# A helical minibinder against glycine cleavage system protein H

An arginine projects from a β-strand of glycine cleavage system protein H from Pseudomonadota. Around it, valines, a glutamate and lysines make a site that mixes greasy and charged surfaces. An 81-residue minibinder lays its second helix across this site. All structures and effects described here come from a prediction model's assessment of the interface, with nothing measured in a laboratory.

Target: MSAPPLVHPDDLHYLMAEQVWARLTADGTATVGITQLGIRLSGEVYMCRAKRVGTELAQGNTVAVVELSKSVVAVKSPVSGTVVEVNEALDDRPELVHRDPYGAGWIARVQLSDWAADAPALLTGDAVAPAMAHHAWLHRLEMQPATTPGLPATGKPEGGAP

Starting binder: SKIKEMLKFQLLIIKILMIIVKAVYRAAKKILEKLAEKYGHSPEEKEFFKELIKELDDMYDDAMSILEYQQEKAERELARQ

Modelled complex:
């Protein structure tokens, strides 16, 4: 029995190495968040703090900080621009980040400043699914409970839960 | 209270760490820029140093973002004491 299949919405642009997504809108903004695969690799989110409205970002800069069970990590922006909106629901309900990563778990909205420069580093369309599968394969040891049965190959029982 | 004094100490440590991170970043960036000037001659070498400097800048932004979050969290908790 394998883990539930990953979902990669086809209307998004992905910064694959960082496991973040951007959803463009016609008004020249993009909504950003963490991918389902990124969540599966990192675990549950207990707090999420986006950068403040007005913050200027380059692609790869920190757009938010998330608190995991034992660490605080930076979430990288897939796009360059100015933060124009943050998801205030995450102040009270940070679990939305891992429960609905492509919907209610969105993190920030960015007014794009240089999409032409950003777009070449992003993946979209038919290339996404194979790249996600490759990324998941490269990190499968980090996802051991999801891709390897709870029995180690040598029969060591696992009592740990995420 | 003990919790209040612990939070004040935590905030002091965070401020010290921010100073250290800034100082290390400035020194490391100056070194990389000098190395890029000395050894970055071919297009490949120039790109290598550009990528290293970008990585350093991103690491600095990550570290400062995390420290700023921890500072804000401690300040909110202190205000509740």
């Amino acid at each position: 029995m394998s883990a539930p299949p990953l979902v990669h919405p086809d209307d998004l642009h992905y910064l694959m190495a960082e496991q973040v997504w951007a959803r463009l809108t016609a008004d020249g903004t993009a909504t950003v968040g963490i991918t389902q695969l990124g969540i599966r690799l990192s675990g549950e989110v207990y707090m999420c703090r986006a950068k403040r409205v007005g913050t200027e970002l380059a692609q790869g800069n920190t757009v938010a900080v998330v608190e995991l069970s034992k660490s605080v990590v930076a979430v990288k922006s897939p796009v360059s621009g100015t933060v124009v909106e943050v998801n205030e629901a995450l102040d009270d309900r940070p679990e939305l980040v891992h429960r609905d990563p492509y919907g209610a778990g969105w993190i920030a909205r960015v007014q794009l400043s240089d999409w032409a420069a950003d777009a070449p580093a992003l993946l979209t369309g038919d290339a996404v699914a194979p790249a996600m599968a490759h990324h998941a394969w490269l990190h499968r040891l980090e996802m051991q409970p999801a891709t390897t049965p709870g029995l180690p190959a040598t029969g060591k029982p696992e009592g740990g839960a995420p | 209270s003990k919790i209040k004094e612990m939070l004040k100490f935590q905030l002091l440590i965070i401020k010290i760490l921010m100073i250290i991170v800034k100082a290390v970043y400035r020194a490391a960036k100056k070194i990389l820029e000098k190395l890029a000037e000395k050894y970055g001659h071919s297009p490949e070498e120039k790109e290598f140093f550009k990528e290293l400097i970008k990585e350093l800048d991103d690491m600095y932004d990550d570290a400062m973002s995390i420290l700023e979050y921890q500072q804000e969290k401690a300040e909110r908790e202190l205000a509740r004491q």

Each design modifies the best design so far, initially the starting binder. Changes lie in the second helix unless noted.

## S65G/Y69F

With S65G/Y69F, predicted affinity falls sharply. The binder's Ser65 had hydrogen-bonded to target Lys51, while its Tyr69 rested on target Arg49, Val65 and Val72 and hydrogen-bonded to Glu67. Both hydroxyls disappear, and glycine may weaken the helix. No reliable binding mode emerges.

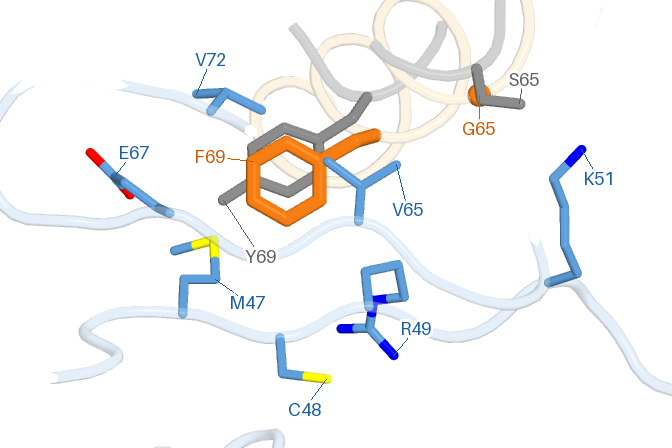
Y69F and S65G near target Arg49, Lys51 and Glu67, with old side chains gray, new ones orange and target residues blue. These views use one predicted model apiece and draw its polar contacts as dashes; the discussion ignores those that don't recur across predictions.

## D61Y/D62T/Q70K/R76I

D61Y/D62T/Q70K/R76I lowers predicted affinity and leaves the docking uncertain. The binder's Asp61 and Asp62 had formed salt bridges with target Lys51 and Lys76, respectively. Losing both plausibly outweighs removing binder Arg76 from beside the like-charged target Arg49.

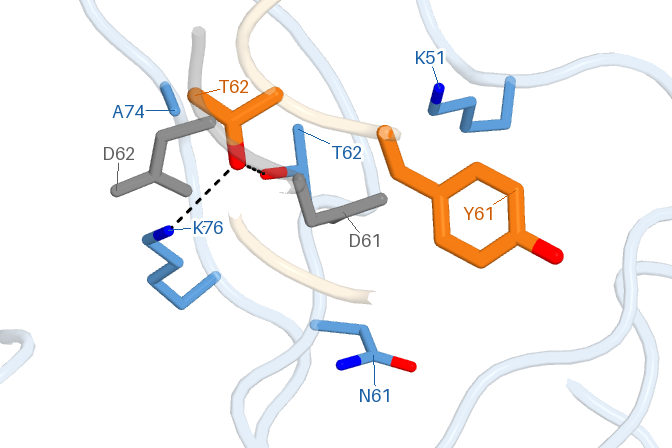
D62T and D61Y with target Lys51, Thr62 and Lys76.

## S65D/I66A/E72D/R76D

Predicted affinity drops steeply for S65D/I66A/E72D/R76D. Extra acids might seem suited to this basic site, but alanine cannot match binder Ile66's reach toward target Val72, and the Ser65 hydroxyl is gone. The model cannot place the binder with confidence, so the cause stays open.

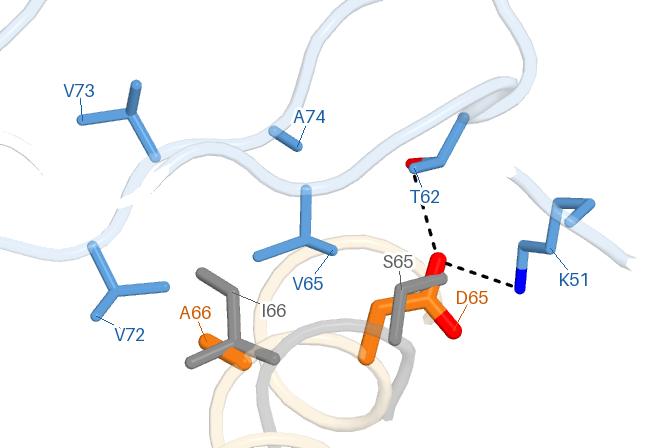
S65D and I66A with target Lys51, Thr62 and Val72.

## D58Y/D61Y/Y69R/R76Q

D58Y/D61Y/Y69R/R76Q brings a fall in predicted affinity, with no dependable pose. The binder gives up Asp61's salt bridge and trades Tyr69's ring for a positive charge, probably unwelcome beside target Arg49.

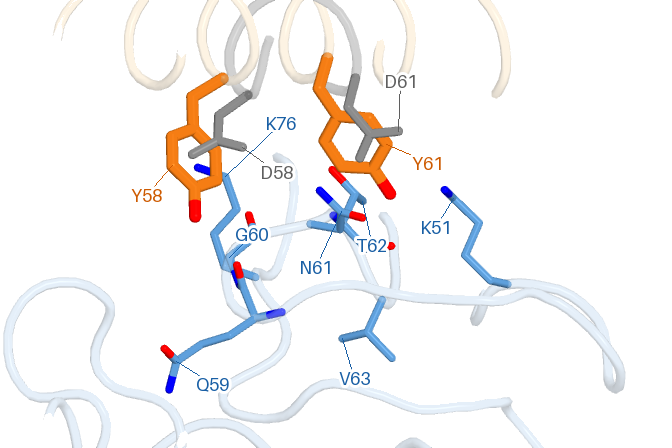
D61Y and D58Y, overlaid on the earlier pose, near target Lys51, Asn61 and Thr62.

## D61T/E72Y

Under D61T/E72Y, predicted affinity declines. Two salt bridges become impossible: binder Asp61 to target Lys51, and binder Glu72 to target Arg49. The new hydroxyls offer hydrogen bonds but no charge, which may explain why the placement becomes uncertain.

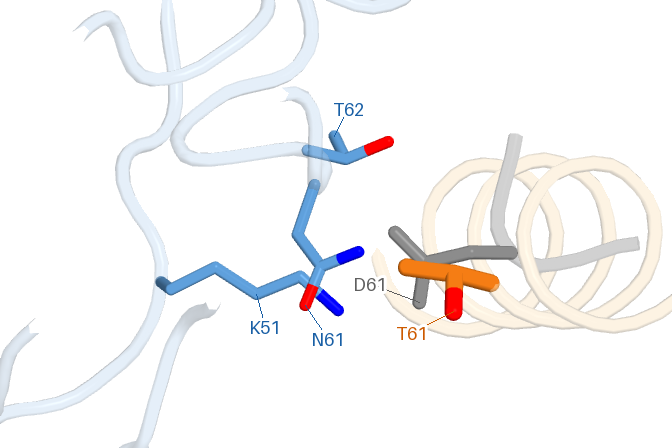
D61T with target Lys51, Asn61 and Thr62.

## D61T/D62Y/I66T/Q70F

D61T/D62Y/I66T/Q70F causes a large fall in predicted affinity. The binder loses both acids that hydrogen-bonded to target Thr62, and polar threonine replaces the isoleucine against target Val72. Phenylalanine, replacing the peripheral Gln70, apparently cannot compensate, and no convincing complex forms.

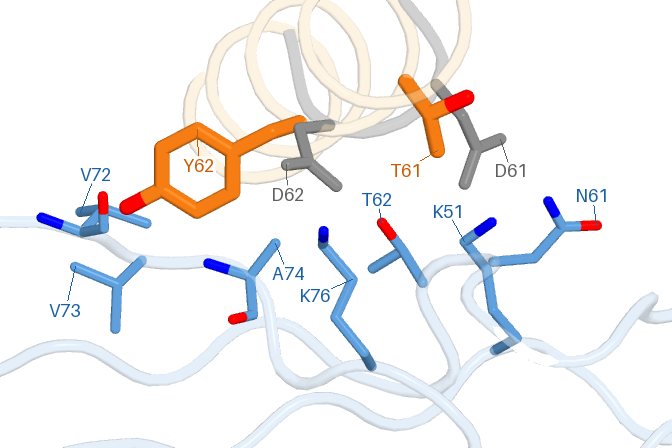
D62Y and D61T, overlaid on the earlier pose, with target Lys51, Thr62 and Lys76.

## D58E/S65N/E72A/K73R

For D58E/S65N/E72A/K73R, predicted affinity is far lower. The changes at binder positions 58 and 73 conserve charge, but alanine cannot pair with target Arg49, and asparagine may crowd Ser65's place against target Thr62. Without a trustworthy pose, these remain guesses.

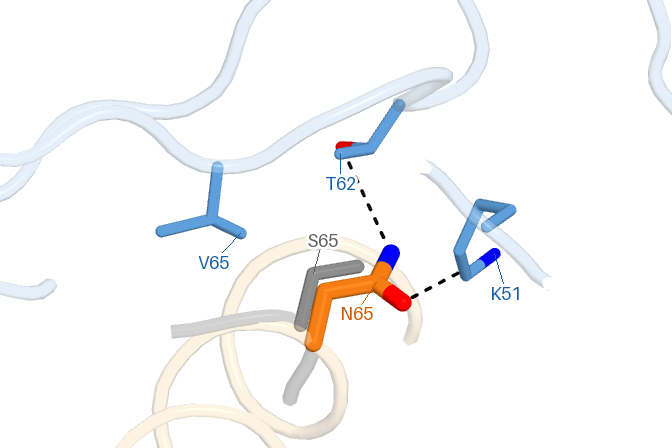
S65N with target Lys51, Thr62 and Val65.

## D58E/S65Y/K73F/R76Y

Predicted affinity plunges with D58E/S65Y/K73F/R76Y, and the docking is unresolved. A bulky ring replaces the binder's small Ser65, while phenylalanine forfeits Lys73's salt bridge to target Glu67. Aromatic bulk seems a poor substitute for these polar contacts.

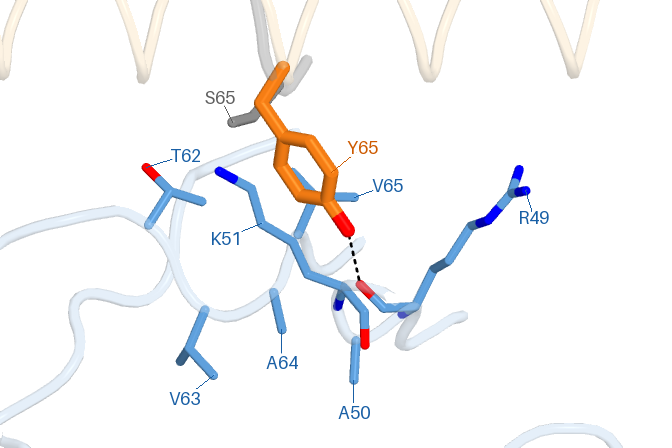
S65Y among target Arg49, Lys51, Thr62 and Val65.

## D62E/Q71R

With D62E/Q71R, predicted affinity rises sharply, and both changes carry forward. The binder's Glu62 keeps the packing on target Ala74 and Lys76 and the salt bridge to Lys76, though it loses the hydrogen bond to Thr62. Binder Asp61 gains packing on target Asn61.

Glutamate's extra methylene may let the helix settle more comfortably. Binder position 71 makes no lasting contact before or after, but an indirect contribution cannot be excluded.

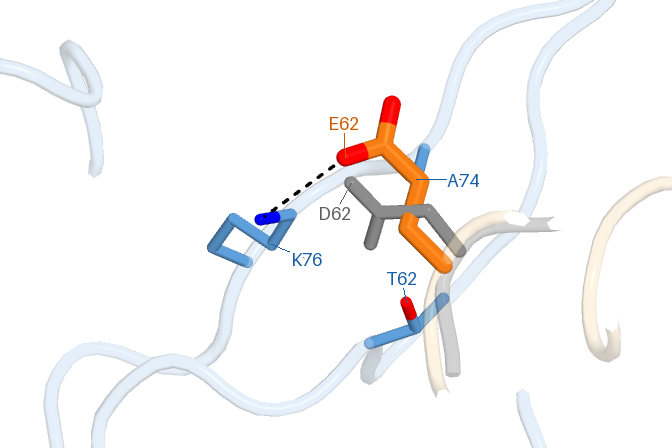
D62E with target Thr62, Ala74 and Lys76.

## K54H/D58L/Y69R/R76K

K54H/D58L/Y69R/R76K sends predicted affinity far down. In the best design so far, binder Lys54 and Asp58 hydrogen-bond to the target's Gln59 backbone and Asn61, respectively. Both are replaced, but the likelier liability is again arginine in Tyr69's largely hydrophobic seat. No reliable pose remains.

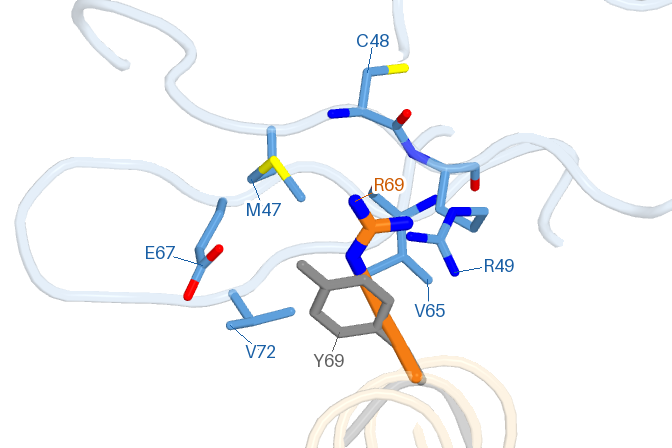
Y69R, overlaid on the earlier pose, with target Arg49, Val65, Glu67 and Val72.

## E62H/I66F/K73R/R76Q

Predicted affinity falls heavily with E62H/I66F/K73R/R76Q. Histidine cannot supply binder Glu62's negative charge to target Lys76, and phenylalanine may be too large where Ile66 meets target Val72 and Val73. The binder's placement becomes doubtful.

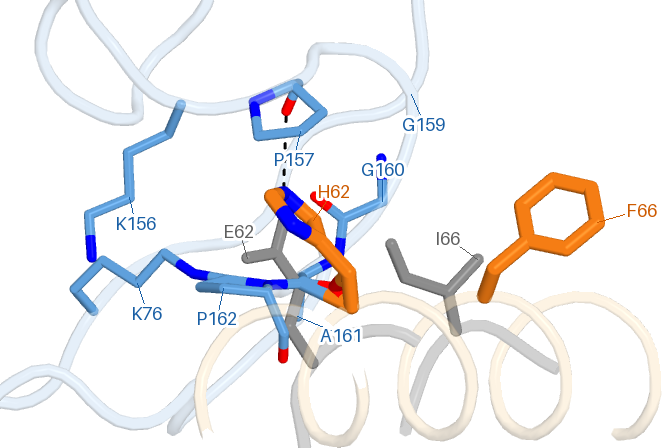
E62H and I66F with target Lys76 and C-terminal residues including Lys156 and Pro157.

## E62R/I66V/E72D/R76K

E62R/I66V/E72D/R76K also cuts predicted affinity sharply, leaving no credible pose. Three changes are conservative, though valine shortens the binder's reach toward target Val72. The fourth reverses the charge facing target Lys76 and is the natural suspect.

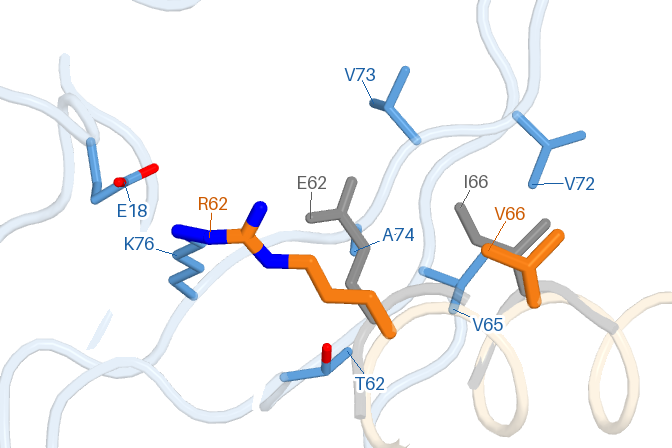
E62R and I66V with target Val72, Ala74 and Lys76.

## K54R/E62R/Y69F/R76M

With K54R/E62R/Y69F/R76M, predicted affinity falls. Binder Arg62 sits near target Lys76, putting like charges where a salt bridge was. Phe69 preserves the ring's packing and adds target Met47, but cannot hydrogen-bond to Glu67, so the hydroxyl appears dispensable for docking itself. The binder's hydrogen bonds to target Gln59 and Asn61 also vanish, and Met76 only grazes target Arg49.

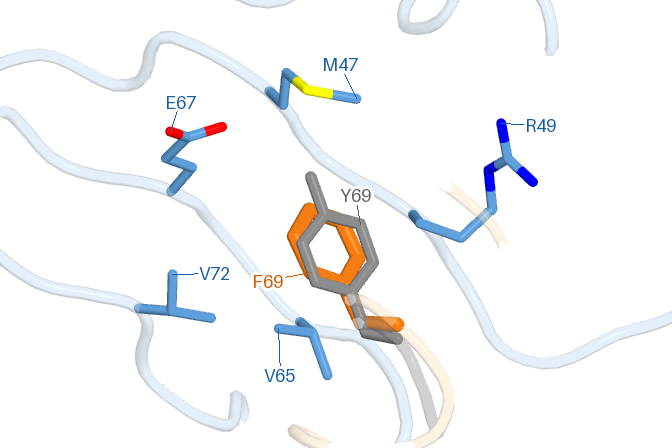
Y69F with target Met47, Arg49, Val65, Glu67 and Val72.

## D58T/D61L/I66M/Y69H

D58T/D61L/I66M/Y69H reduces predicted affinity. The binder docks differently: Leu61 occupies the patch of target Met47, Arg49, Val65 and Val72, most of which Tyr69 had covered, while Met66 and His69 lose steady contact. The shift suggests that this patch attracts a hydrophobic group even at the expense of the polar contacts.

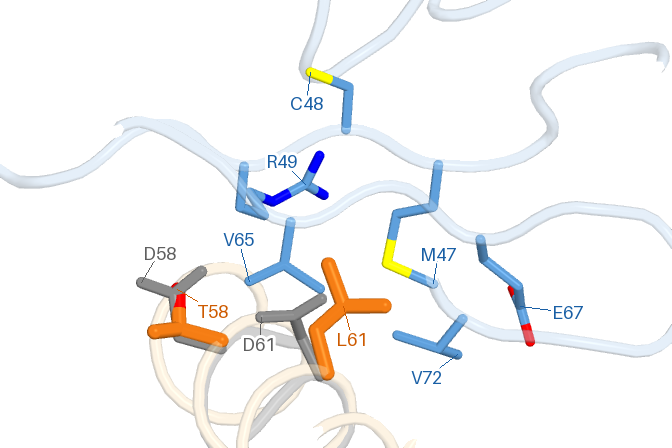
D61L and D58T, with the old binder overlaid on the new pose, near target Met47, Arg49, Val65 and Val72.

## K54R/D58A/E72D/K73R

Predicted affinity rises with K54R/D58A/E72D/K73R, and all four changes are kept. Binder Glu72 had only skimmed target Arg49 in the best design so far, whereas Asp72 forms a salt bridge with it. Binder Arg73 retains the bridge to target Glu67 and also packs against it.

These gains seem to outweigh the lost contacts with target Gln59 and Asn61, although no single change can be credited. E72D and K73R both appeared in earlier losing designs, so their company evidently matters.

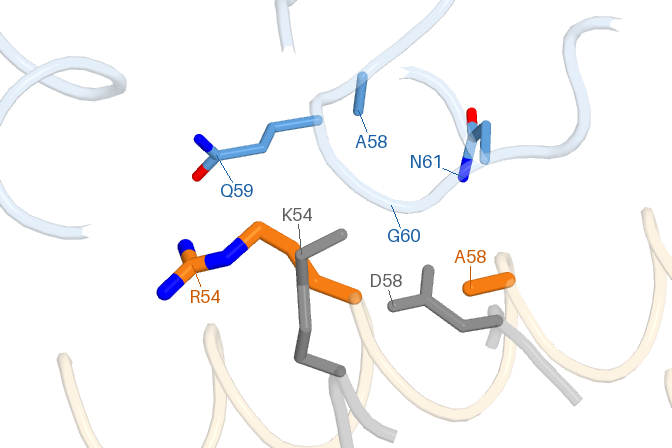
D58A and K54R beside target Gln59, Gly60 and Asn61.

## K8I/E55K

K8I/E55K leaves predicted affinity essentially unchanged and is not kept. Neither binder position 8, in the first helix, nor position 55 touches the target consistently, before or after.

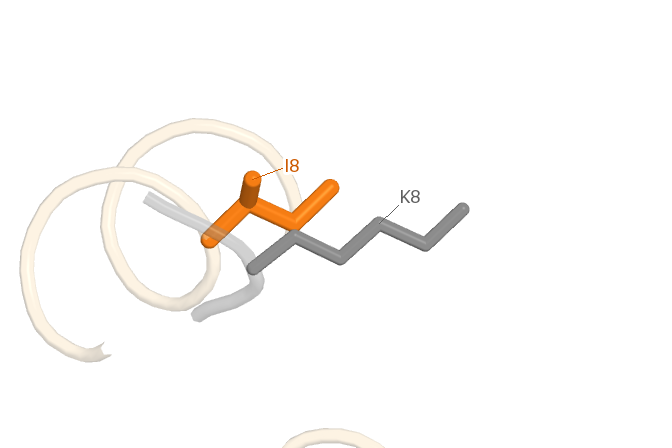
K8I, with no target residue close enough to draw.

## A58G/I66T/E68N/R73Q

A58G/I66T/E68N/R73Q produces a steep fall in predicted affinity and an uncertain pose. Glutamine gives up binder Arg73's salt bridge to target Glu67, and threonine brings polarity against target Val72. Binder positions 58 and 68 only brushed the target, though glycine and asparagine may destabilize the helix.

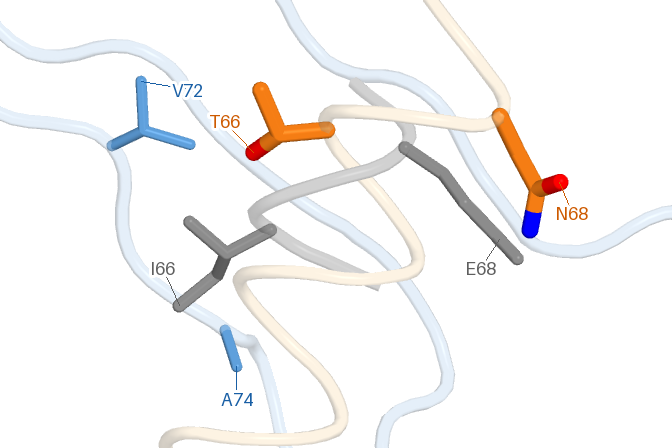
I66T and E68N near target Val72 and Ala74.

## What the target wants

The best design overall carries K54R/D58A/D62E/Q71R/E72D/K73R. Its interface is confidently modelled, and its predicted affinity is far above the starting binder's.

Final binder: SKIKEMLKFQLLIIKILMIIVKAVYRAAKKILEKLAEKYGHSPEEKEFFKELIRELDAMYDEAMSILEYQRDRAERELARQ

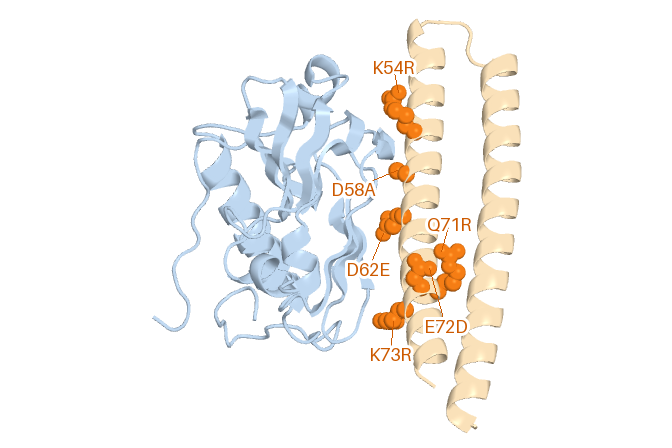
The final complex, with the target pale blue, the binder pale orange and changed side chains as orange spheres.

The predictions favor a hydrophobic center framed by matched charges. Binder Tyr69 covers target Met47, Arg49, Val65 and Val72 and hydrogen-bonds to Glu67, while binder Ile66 packs on Val72. Position 65 appears to need a small polar side chain, with serine reaching target Lys51.

Around this center, the favored binder residues are Asp61 for target Lys51 and Thr62, Glu62 for target Lys76, Asp72 for target Arg49, and Arg73 for target Glu67. Hydrogen bonds from binder positions 54 and 58 seem expendable.

The predictions argue against removing those acids, placing positive charge at binder position 62 or 69, or replacing Ser65 or Ile66, though each was tried only alongside other changes. Binder Arg76 remains near target Arg49 despite their like charges. No design replacing it improved, but each also altered other interface residues, so its best side chain is unsettled.